# Side-chain swaps in a minibinder against Cys-tRNA(Pro)/Cys-tRNA(Cys) deacylase

The target was a bacterial Cys-tRNA(Pro)/Cys-tRNA(Cys) deacylase.

Target sequence: MTPAIRLLASRGIAHDVMRYEATPSDDEYGVAAARALGLPPDRVFKTLVATTDRGDYVVGLVPVDTRLDLKKLAPAVGAKKASMAEPSAVSRVTGYVLGGVSPLGQKKRLATIIDASARDLTRMHISGGRRGLEIALAPADLVALTDARFNEIALRD

Starting binder sequence: DEILKKYFYFDGKGWGISDDPELQDKIQDALFEPEEGEKEIIKYLKKKGLKEKDIKKIMKYVKKIIKEIKQ

Structure prediction before any mutation:
Amino acid sequence: MTPAIRLLASRGIAHDVMRYEATPSDDEYGVAAARALGLPPDRVFKTLVATTDRGDYVVGLVPVDTRLDLKKLAPAVGAKKASMAEPSAVSRVTGYVLGGVSPLGQKKRLATIIDASARDLTRMHISGGRRGLEIALAPADLVALTDARFNEIALRD
Amino acid sequence: DEILKKYFYFDGKGWGISDDPELQDKIQDALFEPEEGEKEIIKYLKKKGLKEKDIKKIMKYVKKIIKEIKQ
């Protein structure tokens, strides 16, 4: 049982756990999950970690078929600049191994921004804390659990 | 040491696991359930044909990475 699922169960939050076969592929993290589960990519969110010019770590959730817009992320957390965190740092600050990073049950409380596209969804999909494991839940519940805010942080080119 | 370079890399900030999704998943499991997870990693490495000497080397680094993630 991952920290993410343990948190949801302990808080009595409505959610679904979905499993898929995680095979080696050229697909980006999260795209393989959407394809395997037959989900629209704009309903599945990947969890990415950035660092700011202040040395803070921040979490961004964006649709799996987009990239994190670091220019929009930085001001959303009151920073001047942001860049992608190094892989070893991601694991150290979140308590998850890469490929299985969830916004839920992280080792440290990190500032979390959810792309605005999630705001009006009834249900969104995120990592369950292990590759091959996804969680579906209401965006409002994710916000309540993480103290997250919504901002336009996805880059859709 | 060639066997270690196959499974680990240094990214300037720390040691990470190479792009081996199966090993990444098993280390993630060992992070949450150490005893059973480590047994599964050893089983995986044996299935890859590795000798006991090399498995011991790799497991020292696995434990180091897990310790760093937990701290």

However plausible they seem, all structures and binding effects described here were computed, not measured.

## Asp11→Glu

For the Asp11→Glu variant, binding was expected to be weaker than that of the parent sequence, meaning the best design so far, here the starting binder. In a binder loop, Asp11 had hydrogen-bonded to the backbone and side chain of target Ser88, despite the nearby negative charge of target Glu86. With glutamate, the binder could not be placed reliably on the target. The charge was unchanged, so the extra methylene may have pushed the carboxylate out of hydrogen-bonding position. Asp11 stayed.

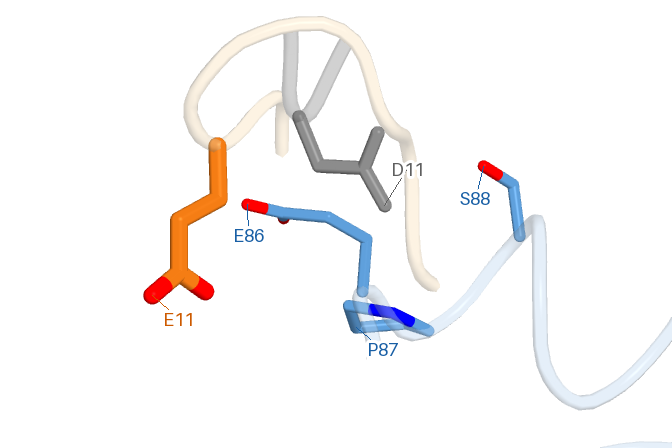
Asp11→Glu, with the old side chain in gray, the new one in orange, and target Glu86, Pro87 and Ser88 in blue. Dashes in these pictures mark polar contacts in a single prediction; the description keeps to bonds found in a majority of the models.

## Asp25→His

Against the parent sequence, Asp25→His likely lost on binding. Asp25, in the binder's second helix, had rested against target Arg131 and formed a salt bridge with it. The variant had no dependable binding geometry, but a bulky, mostly neutral ring was plausibly a poorer fit beside that arginine. The swap was dropped.

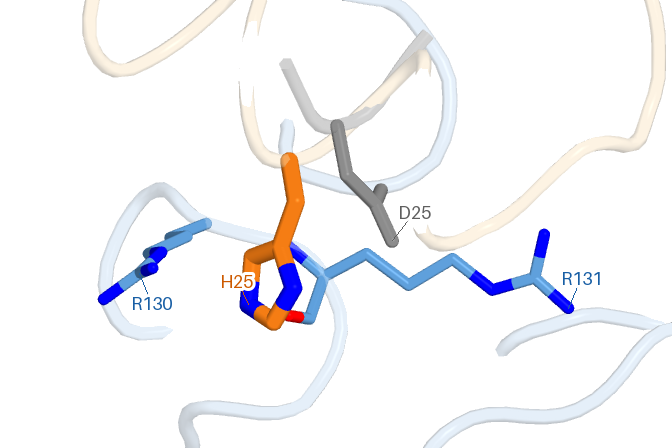
Asp25→His beside target Arg130 and Arg131.

## Pro21→Ser

The Pro21→Ser variant was predicted to bind the target about as well as the parent sequence. Pro21, early in the binder's second helix, had only grazed target Arg131, whereas serine made a backbone hydrogen bond to it. Such a bond may gain little when it merely replaces bonds to water. Proline was retained.

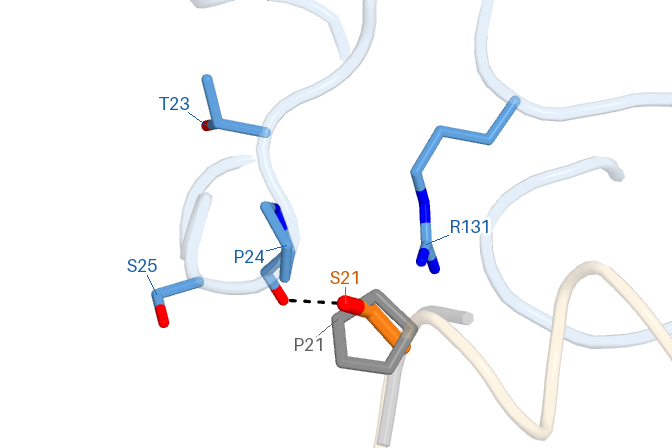
Pro21→Ser with target Thr23, Pro24, Ser25 and Arg131.

## Glu33→Asp

Built from the parent sequence, the Glu33→Asp variant was modelled as neither a stronger nor a weaker binder. Glu33 sat in a binder loop and brushed target Met1, while the shorter aspartate made no lasting contact. There was apparently little to lose here, and Glu33 stayed.

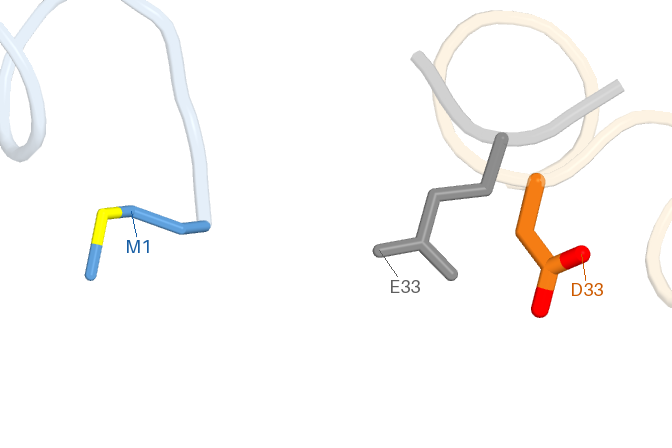
Glu33→Asp shown with target Met1.

## Gln24→Arg

The Gln24→Arg swap was predicted to leave the binder better able to bind the target. At this position in the binder's second helix, both glutamine and arginine lay against target Val97, so the contacts did not explain the gain. Arginine's long stem can cover a hydrophobic side chain while its charged tip stays in water, which may have helped. Arg24 became part of the parent sequence.

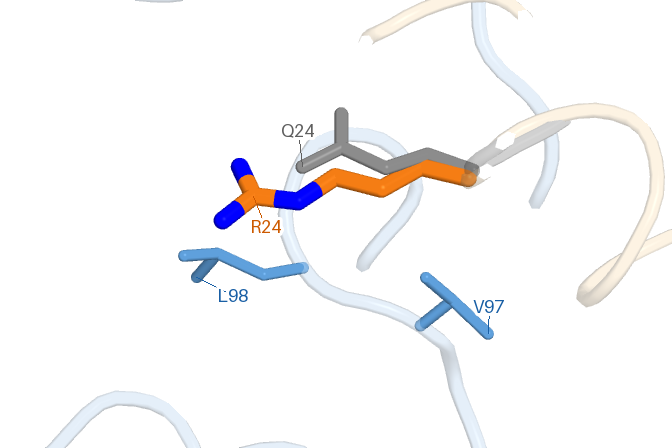
Gln24→Arg with target Val97 and Leu98.

## Asp25→Asn

With Asp25→Asn, predicted binding held steady versus the parent sequence. Binder Asp25 had by now been forming salt bridges with target Arg130 and Arg131. Asparagine gave these up but still lay against both residues and hydrogen-bonded to the Arg131 backbone.

Elsewhere, binder Ile17 met target Val97, binder Asp19 hydrogen-bonded to target Tyr29, and binder Arg24 reached target Leu98. Meanwhile, binder Gln28 lost its bond to the backbone of target Gly129, and binder Phe32 left target Tyr96. Gains and losses seemed to cancel, and the parent sequence was unchanged.

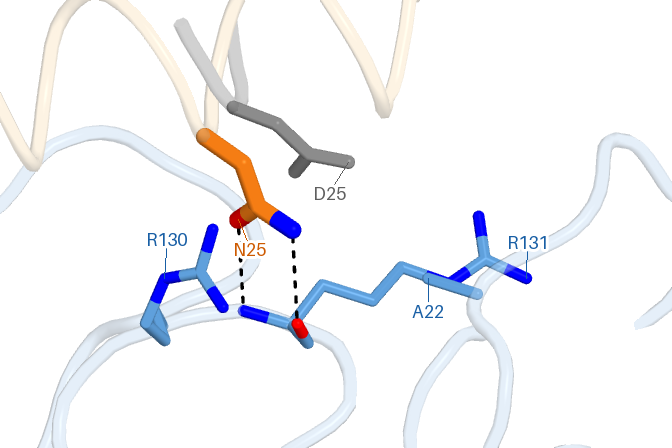
Asp25→Asn with target Ala22, Arg130 and Arg131.

## Asp11→Leu

For the Asp11→Leu variant, binding was expected to be far weaker than the parent sequence's. No trustworthy arrangement of the complex emerged. Leucine branches like aspartate and removed the like charge near target Glu86, but its side chain cannot hydrogen-bond to target Ser88. That bonding probably mattered more than any relief from repulsion, and the swap was discarded.

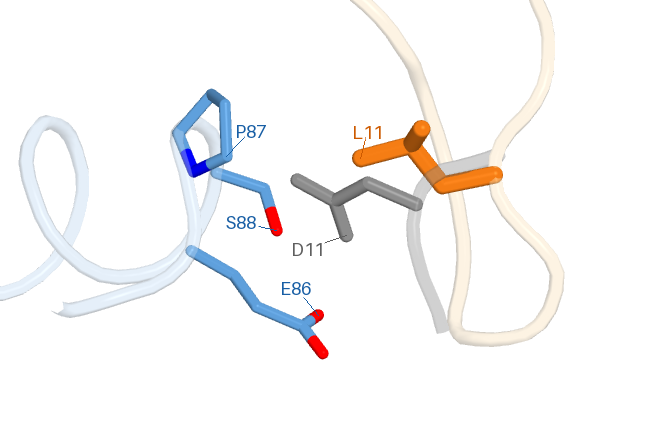
Asp11→Leu near target Glu86, Pro87 and Ser88.

## Pro21→Trp and Asp25→Tyr

Against the parent sequence, Pro21→Trp together with Asp25→Tyr likely lost on binding. Binder Pro21 had skimmed target Pro24 and Arg131, and binder Asp25 had paired with target Arg130 and Arg131. The variant's position on the target was uncertain. Large aromatic rings a helical turn apart may have crowded this patch, though neither swap could be blamed alone. Both were dropped.

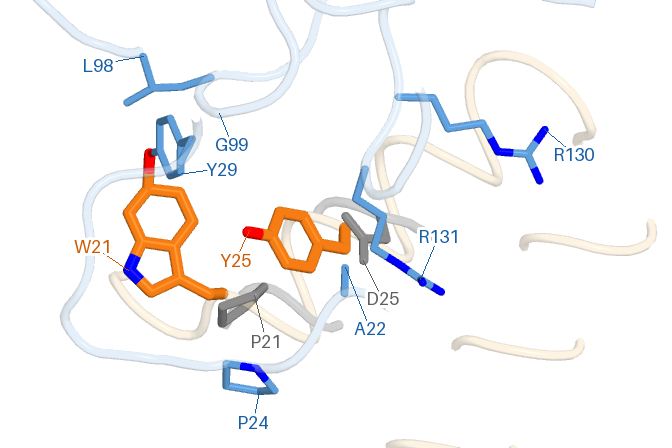
Pro21→Trp and Asp25→Tyr with target residues including Pro24, Tyr29, Arg130 and Arg131.

## Gly14→Ile

The Gly14→Ile variant was predicted to bind far less avidly than the parent sequence. Gly14, in a binder loop, had used its backbone to hydrogen-bond to target Ser88, and with isoleucine the complex had no well-defined arrangement. Glycine allows close approaches and backbone angles that a β-branched residue resists, so the swap may have distorted the loop. Gly14 stayed.

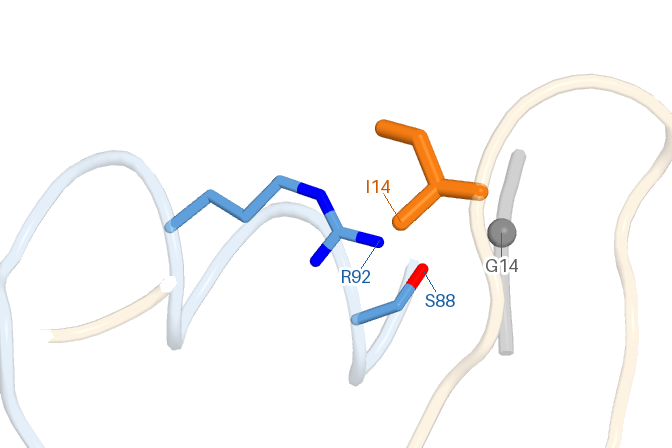
Gly14→Ile with target Ser88 and Arg92.

## Asp11→Thr

The Asp11→Thr variant was built from the parent sequence and was computed to be the weaker binder. It could not be positioned with any certainty, leaving its contacts unknown. Threonine's hydroxyl can form hydrogen bonds, but it presumably lacked the reach or charge with which binder Asp11 had engaged target Ser88. The swap was not kept.

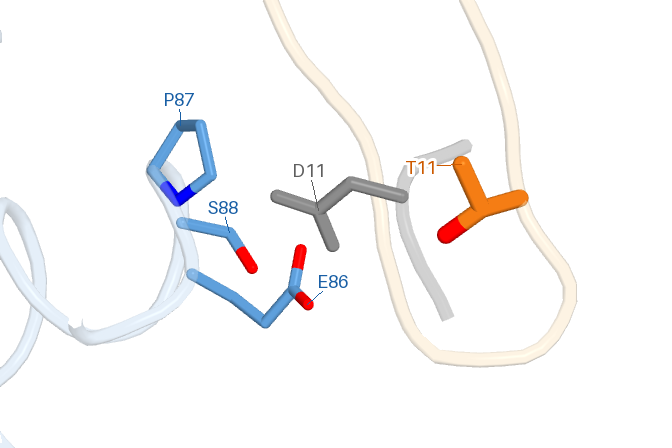
Asp11→Thr alongside target Glu86, Pro87 and Ser88.

## Leu31→Glu

The Leu31→Glu swap was expected to leave the binder less able to bind the target. Leu31, in the binder's second helix, had made only glancing contact with target Gly95, and the variant gave no reliable complex. So slight a contact hardly explained the loss. Leucine may have supported the binder's own fold, or a charge may have been costly in this spot. Leu31 was retained.

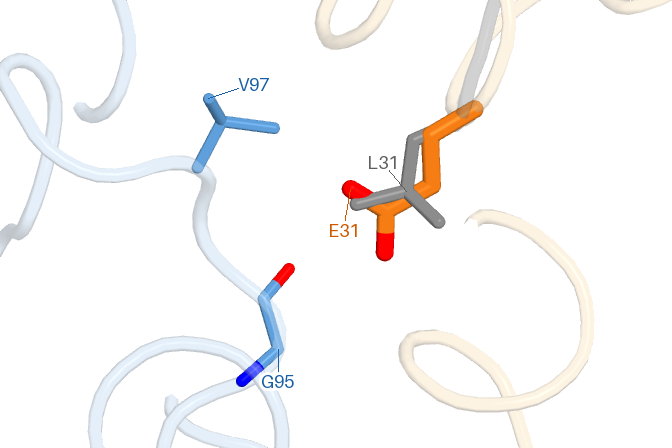
Leu31→Glu with target Gly95 and Val97.

## Arg24→Met

With Arg24→Met, predicted binding deteriorated versus the parent sequence. Binder Arg24 had leaned on target Val97, and methionine kept that contact while adding target Leu98. The contacts therefore did not account for the loss, a reminder that more hydrophobic contact need not make a better design. Arg24 stayed.

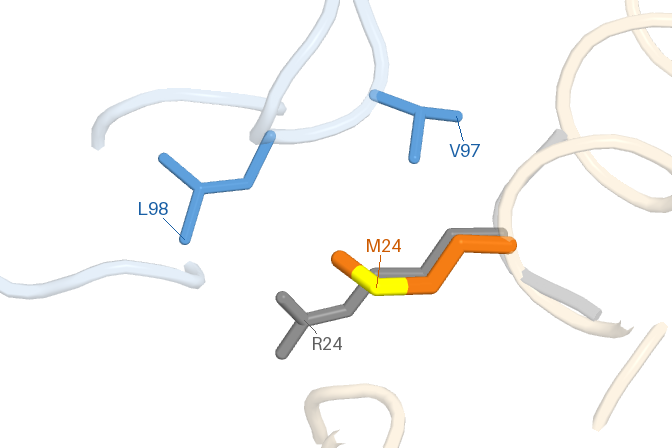
Arg24→Met beside target Val97 and Leu98.

## Ile27→Val

For the Ile27→Val variant, binding was expected to be stronger than the parent sequence's. Both side chains, in the binder's second helix, only grazed target Val97, and the differences lay elsewhere. Binder Lys13 gained a backbone hydrogen bond to target Arg92, while binder Arg24 and Gln28 settled against target Leu98 and Tyr96, respectively. Trimming one carbon may have let the helix seat more closely. Val27 was carried forward.

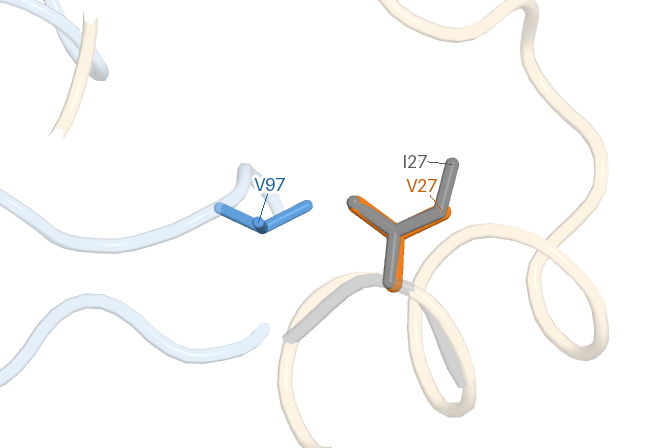
Ile27→Val next to target Val97.

## Gly16→Val

Against the parent sequence, Gly16→Val likely won on binding. Gly16, in the binder's second strand, had made no persistent contact with the target, whereas valine nestled against target Pro87 and Ser88. Binder Tyr9 lost its contact with target Pro87, and binder Lys13 its bond to target Arg92. Valine suits both a β-strand and the nonpolar ring of a proline, which may have outweighed those losses. Val16 joined the parent sequence.

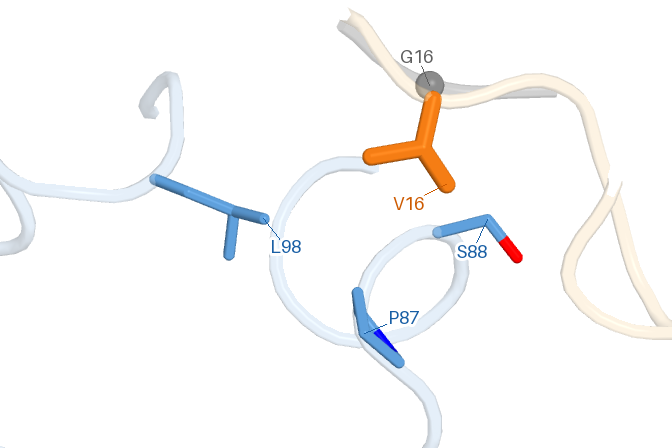
Gly16→Val with target Pro87, Ser88 and Leu98.

## Asp25→Asn and Phe32→Asp

The variant combining Asp25→Asn and Phe32→Asp was predicted to bind more avidly than the parent sequence. Binder Asn25 again traded salt bridges with target Arg130 and Arg131 for a hydrogen bond to the Arg131 backbone. Farther along the same helix, Phe32 had lain against target Thr2, Pro3 and Tyr96, and aspartate instead formed a salt bridge with target Arg6. Binder Asp19 picked up a salt bridge with target Arg131, and binder Pro21 met target Ala22 and Thr23, although binder Gln28 lost its bonds to the backbones of target Gly100 and Gly129.

Asp25→Asn alone had been neutral, which suggested a role for Asp32, but that comparison involved an earlier parent sequence. The credit thus belonged to the pair, and both swaps were kept.

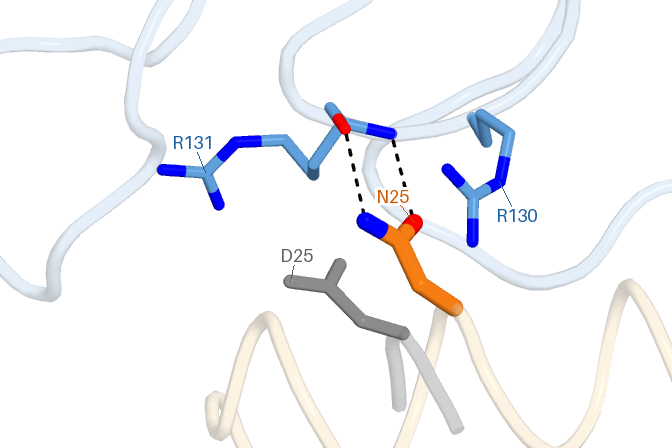
Asp25→Asn beside target Arg130 and Arg131.

## Asp11→Asn

Built from the new parent sequence, the Asp11→Asn variant was modelled as by far the weaker binder. Binder Asp11 had fitted against target Pro87 and Ser88 and hydrogen-bonded to the serine's backbone and side chain. Asparagine kept only the side-chain bond, and binder Gly14 also lost its bond to Ser88. Because asparagine is nearly the same size as aspartate, the carboxylate itself seemed to hold this loop against the target. Asp11 stayed.

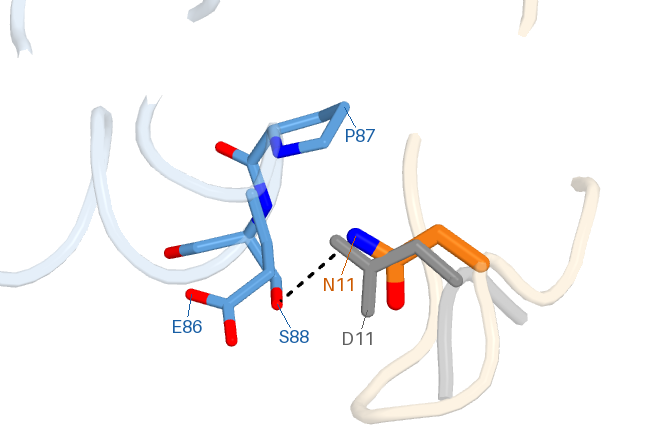
Asp11→Asn with target Glu86, Pro87 and Ser88.

## Arg24→Glu

The Arg24→Glu swap was predicted to leave the binder just as able to bind the target. Binder Arg24 had by this stage been hydrogen-bonding to target Tyr29 and covering target Val97 and Leu98. Of these, glutamate kept only Val97, but it added a salt bridge with target Arg131. Binder Asp19 also reached target Pro24 and bonded to the backbone of target Ser25. The charge reversal apparently exchanged interactions of similar worth, and Arg24 was retained.

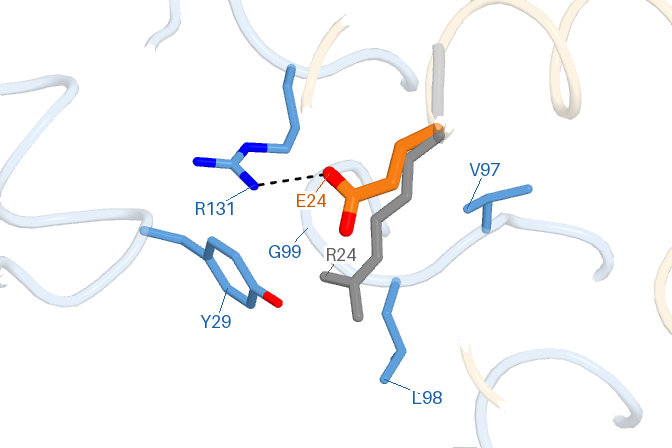
Arg24→Glu among target Tyr29, Val97, Leu98, Gly99 and Arg131.

## Arg24→Ile and Asp29→Gln

With Arg24→Ile and Asp29→Gln together, predicted binding deteriorated versus the parent sequence. Binder Ile24 still touched target Val97 but lacked arginine's contacts with target Tyr29 and Leu98. In the same helix, Asp29 had formed a salt bridge with target Arg130, whereas glutamine found no stable partner. A new bond from binder Asp19 to the backbone of target Ser25 seemingly failed to compensate. Either swap or both could have been responsible, and neither was kept.

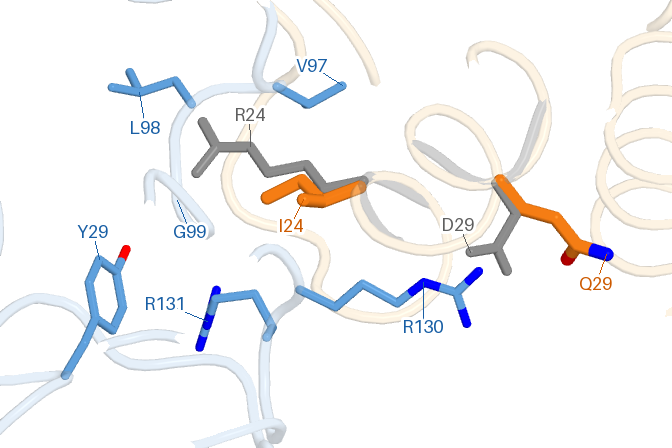
Arg24→Ile and Asp29→Gln with target residues including Tyr29, Val97, Leu98 and Arg130.

## Arg24→Met in the updated parent sequence

For this Arg24→Met variant, binding was expected to be on par with the parent sequence's. Methionine lost arginine's hydrogen bond to target Tyr29 and its contact with target Leu98, but lay against target Tyr29, Val97 and Arg131, while binder Asp19 reached target Pro24. The same swap had earlier been unfavorable, so the intervening changes may have given methionine more suitable surroundings. Arg24 stayed.

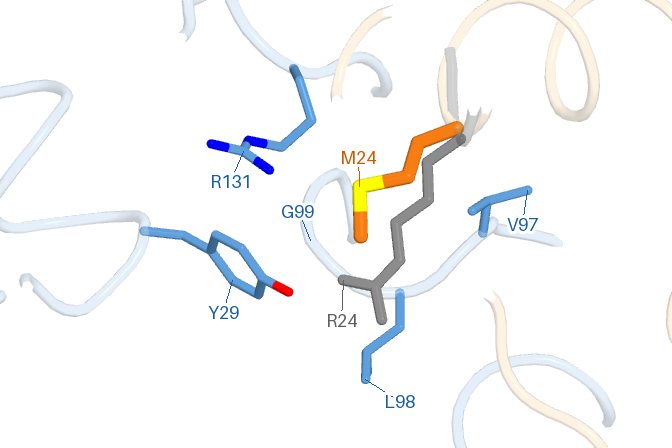
Arg24→Met among target Tyr29, Val97, Leu98, Gly99 and Arg131.

## The final design

The best design overall combined Gly16→Val, Gln24→Arg, Asp25→Asn, Ile27→Val and Phe32→Asp. It was predicted to bind far better than the starting binder, and its interface was modelled with confidence.

Final binder sequence: DEILKKYFYFDGKGWVISDDPELRNKVQDALDEPEEGEKEIIKYLKKKGLKEKDIKKIMKYVKKIIKEIKQ

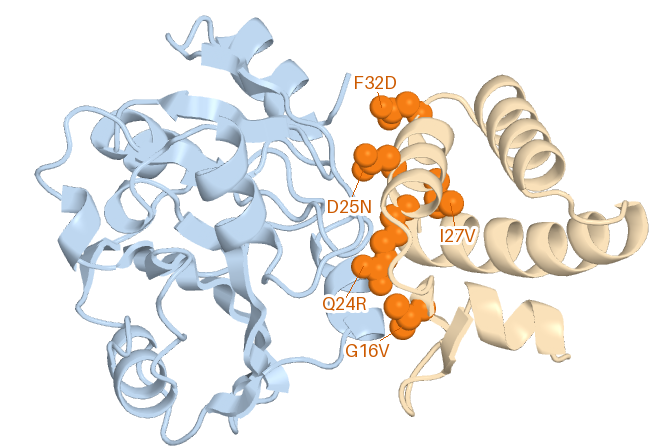
The whole final complex, with the target in pale blue, the binder in pale orange and the side chains that differ from the start as orange spheres.

## What this target wants from a binder

The predictions favored a precise fit around target Ser88, supplied by the carboxylate of binder Asp11 and the backbone of binder Gly14. Nearby, they preferred valine to glycine at binder position 16, against target Pro87. Binder Lys13 rested on target Glu86, and binder Ile69 engaged target Ser91, Gly95 and Lys107, though neither was varied.

Over target Val97, the favored helix carried a compact valine at position 27 and a long side chain at 24. There, arginine outdid glutamine, while glutamate and methionine matched arginine in the final setting. Binder Gln28, also never varied, lay against target Tyr96 and bonded to the Val97 backbone.

Facing the target's arginines, the predictions favored small acidic or polar residues. Binder Asp19, Asp29 and Asp32 paired with target Arg131, Arg130 and Arg6, respectively, although no variant isolated the worth of each. Binder position 25 accepted aspartate or asparagine.

The predictions argued most strongly against replacing binder Asp11, even with a close relative, and against bulk at binder position 14. They also disfavored histidine at 25, glutamate at 31, aromatic rings at 21 and 25 together, and isoleucine at 24 combined with loss of the acid at 29.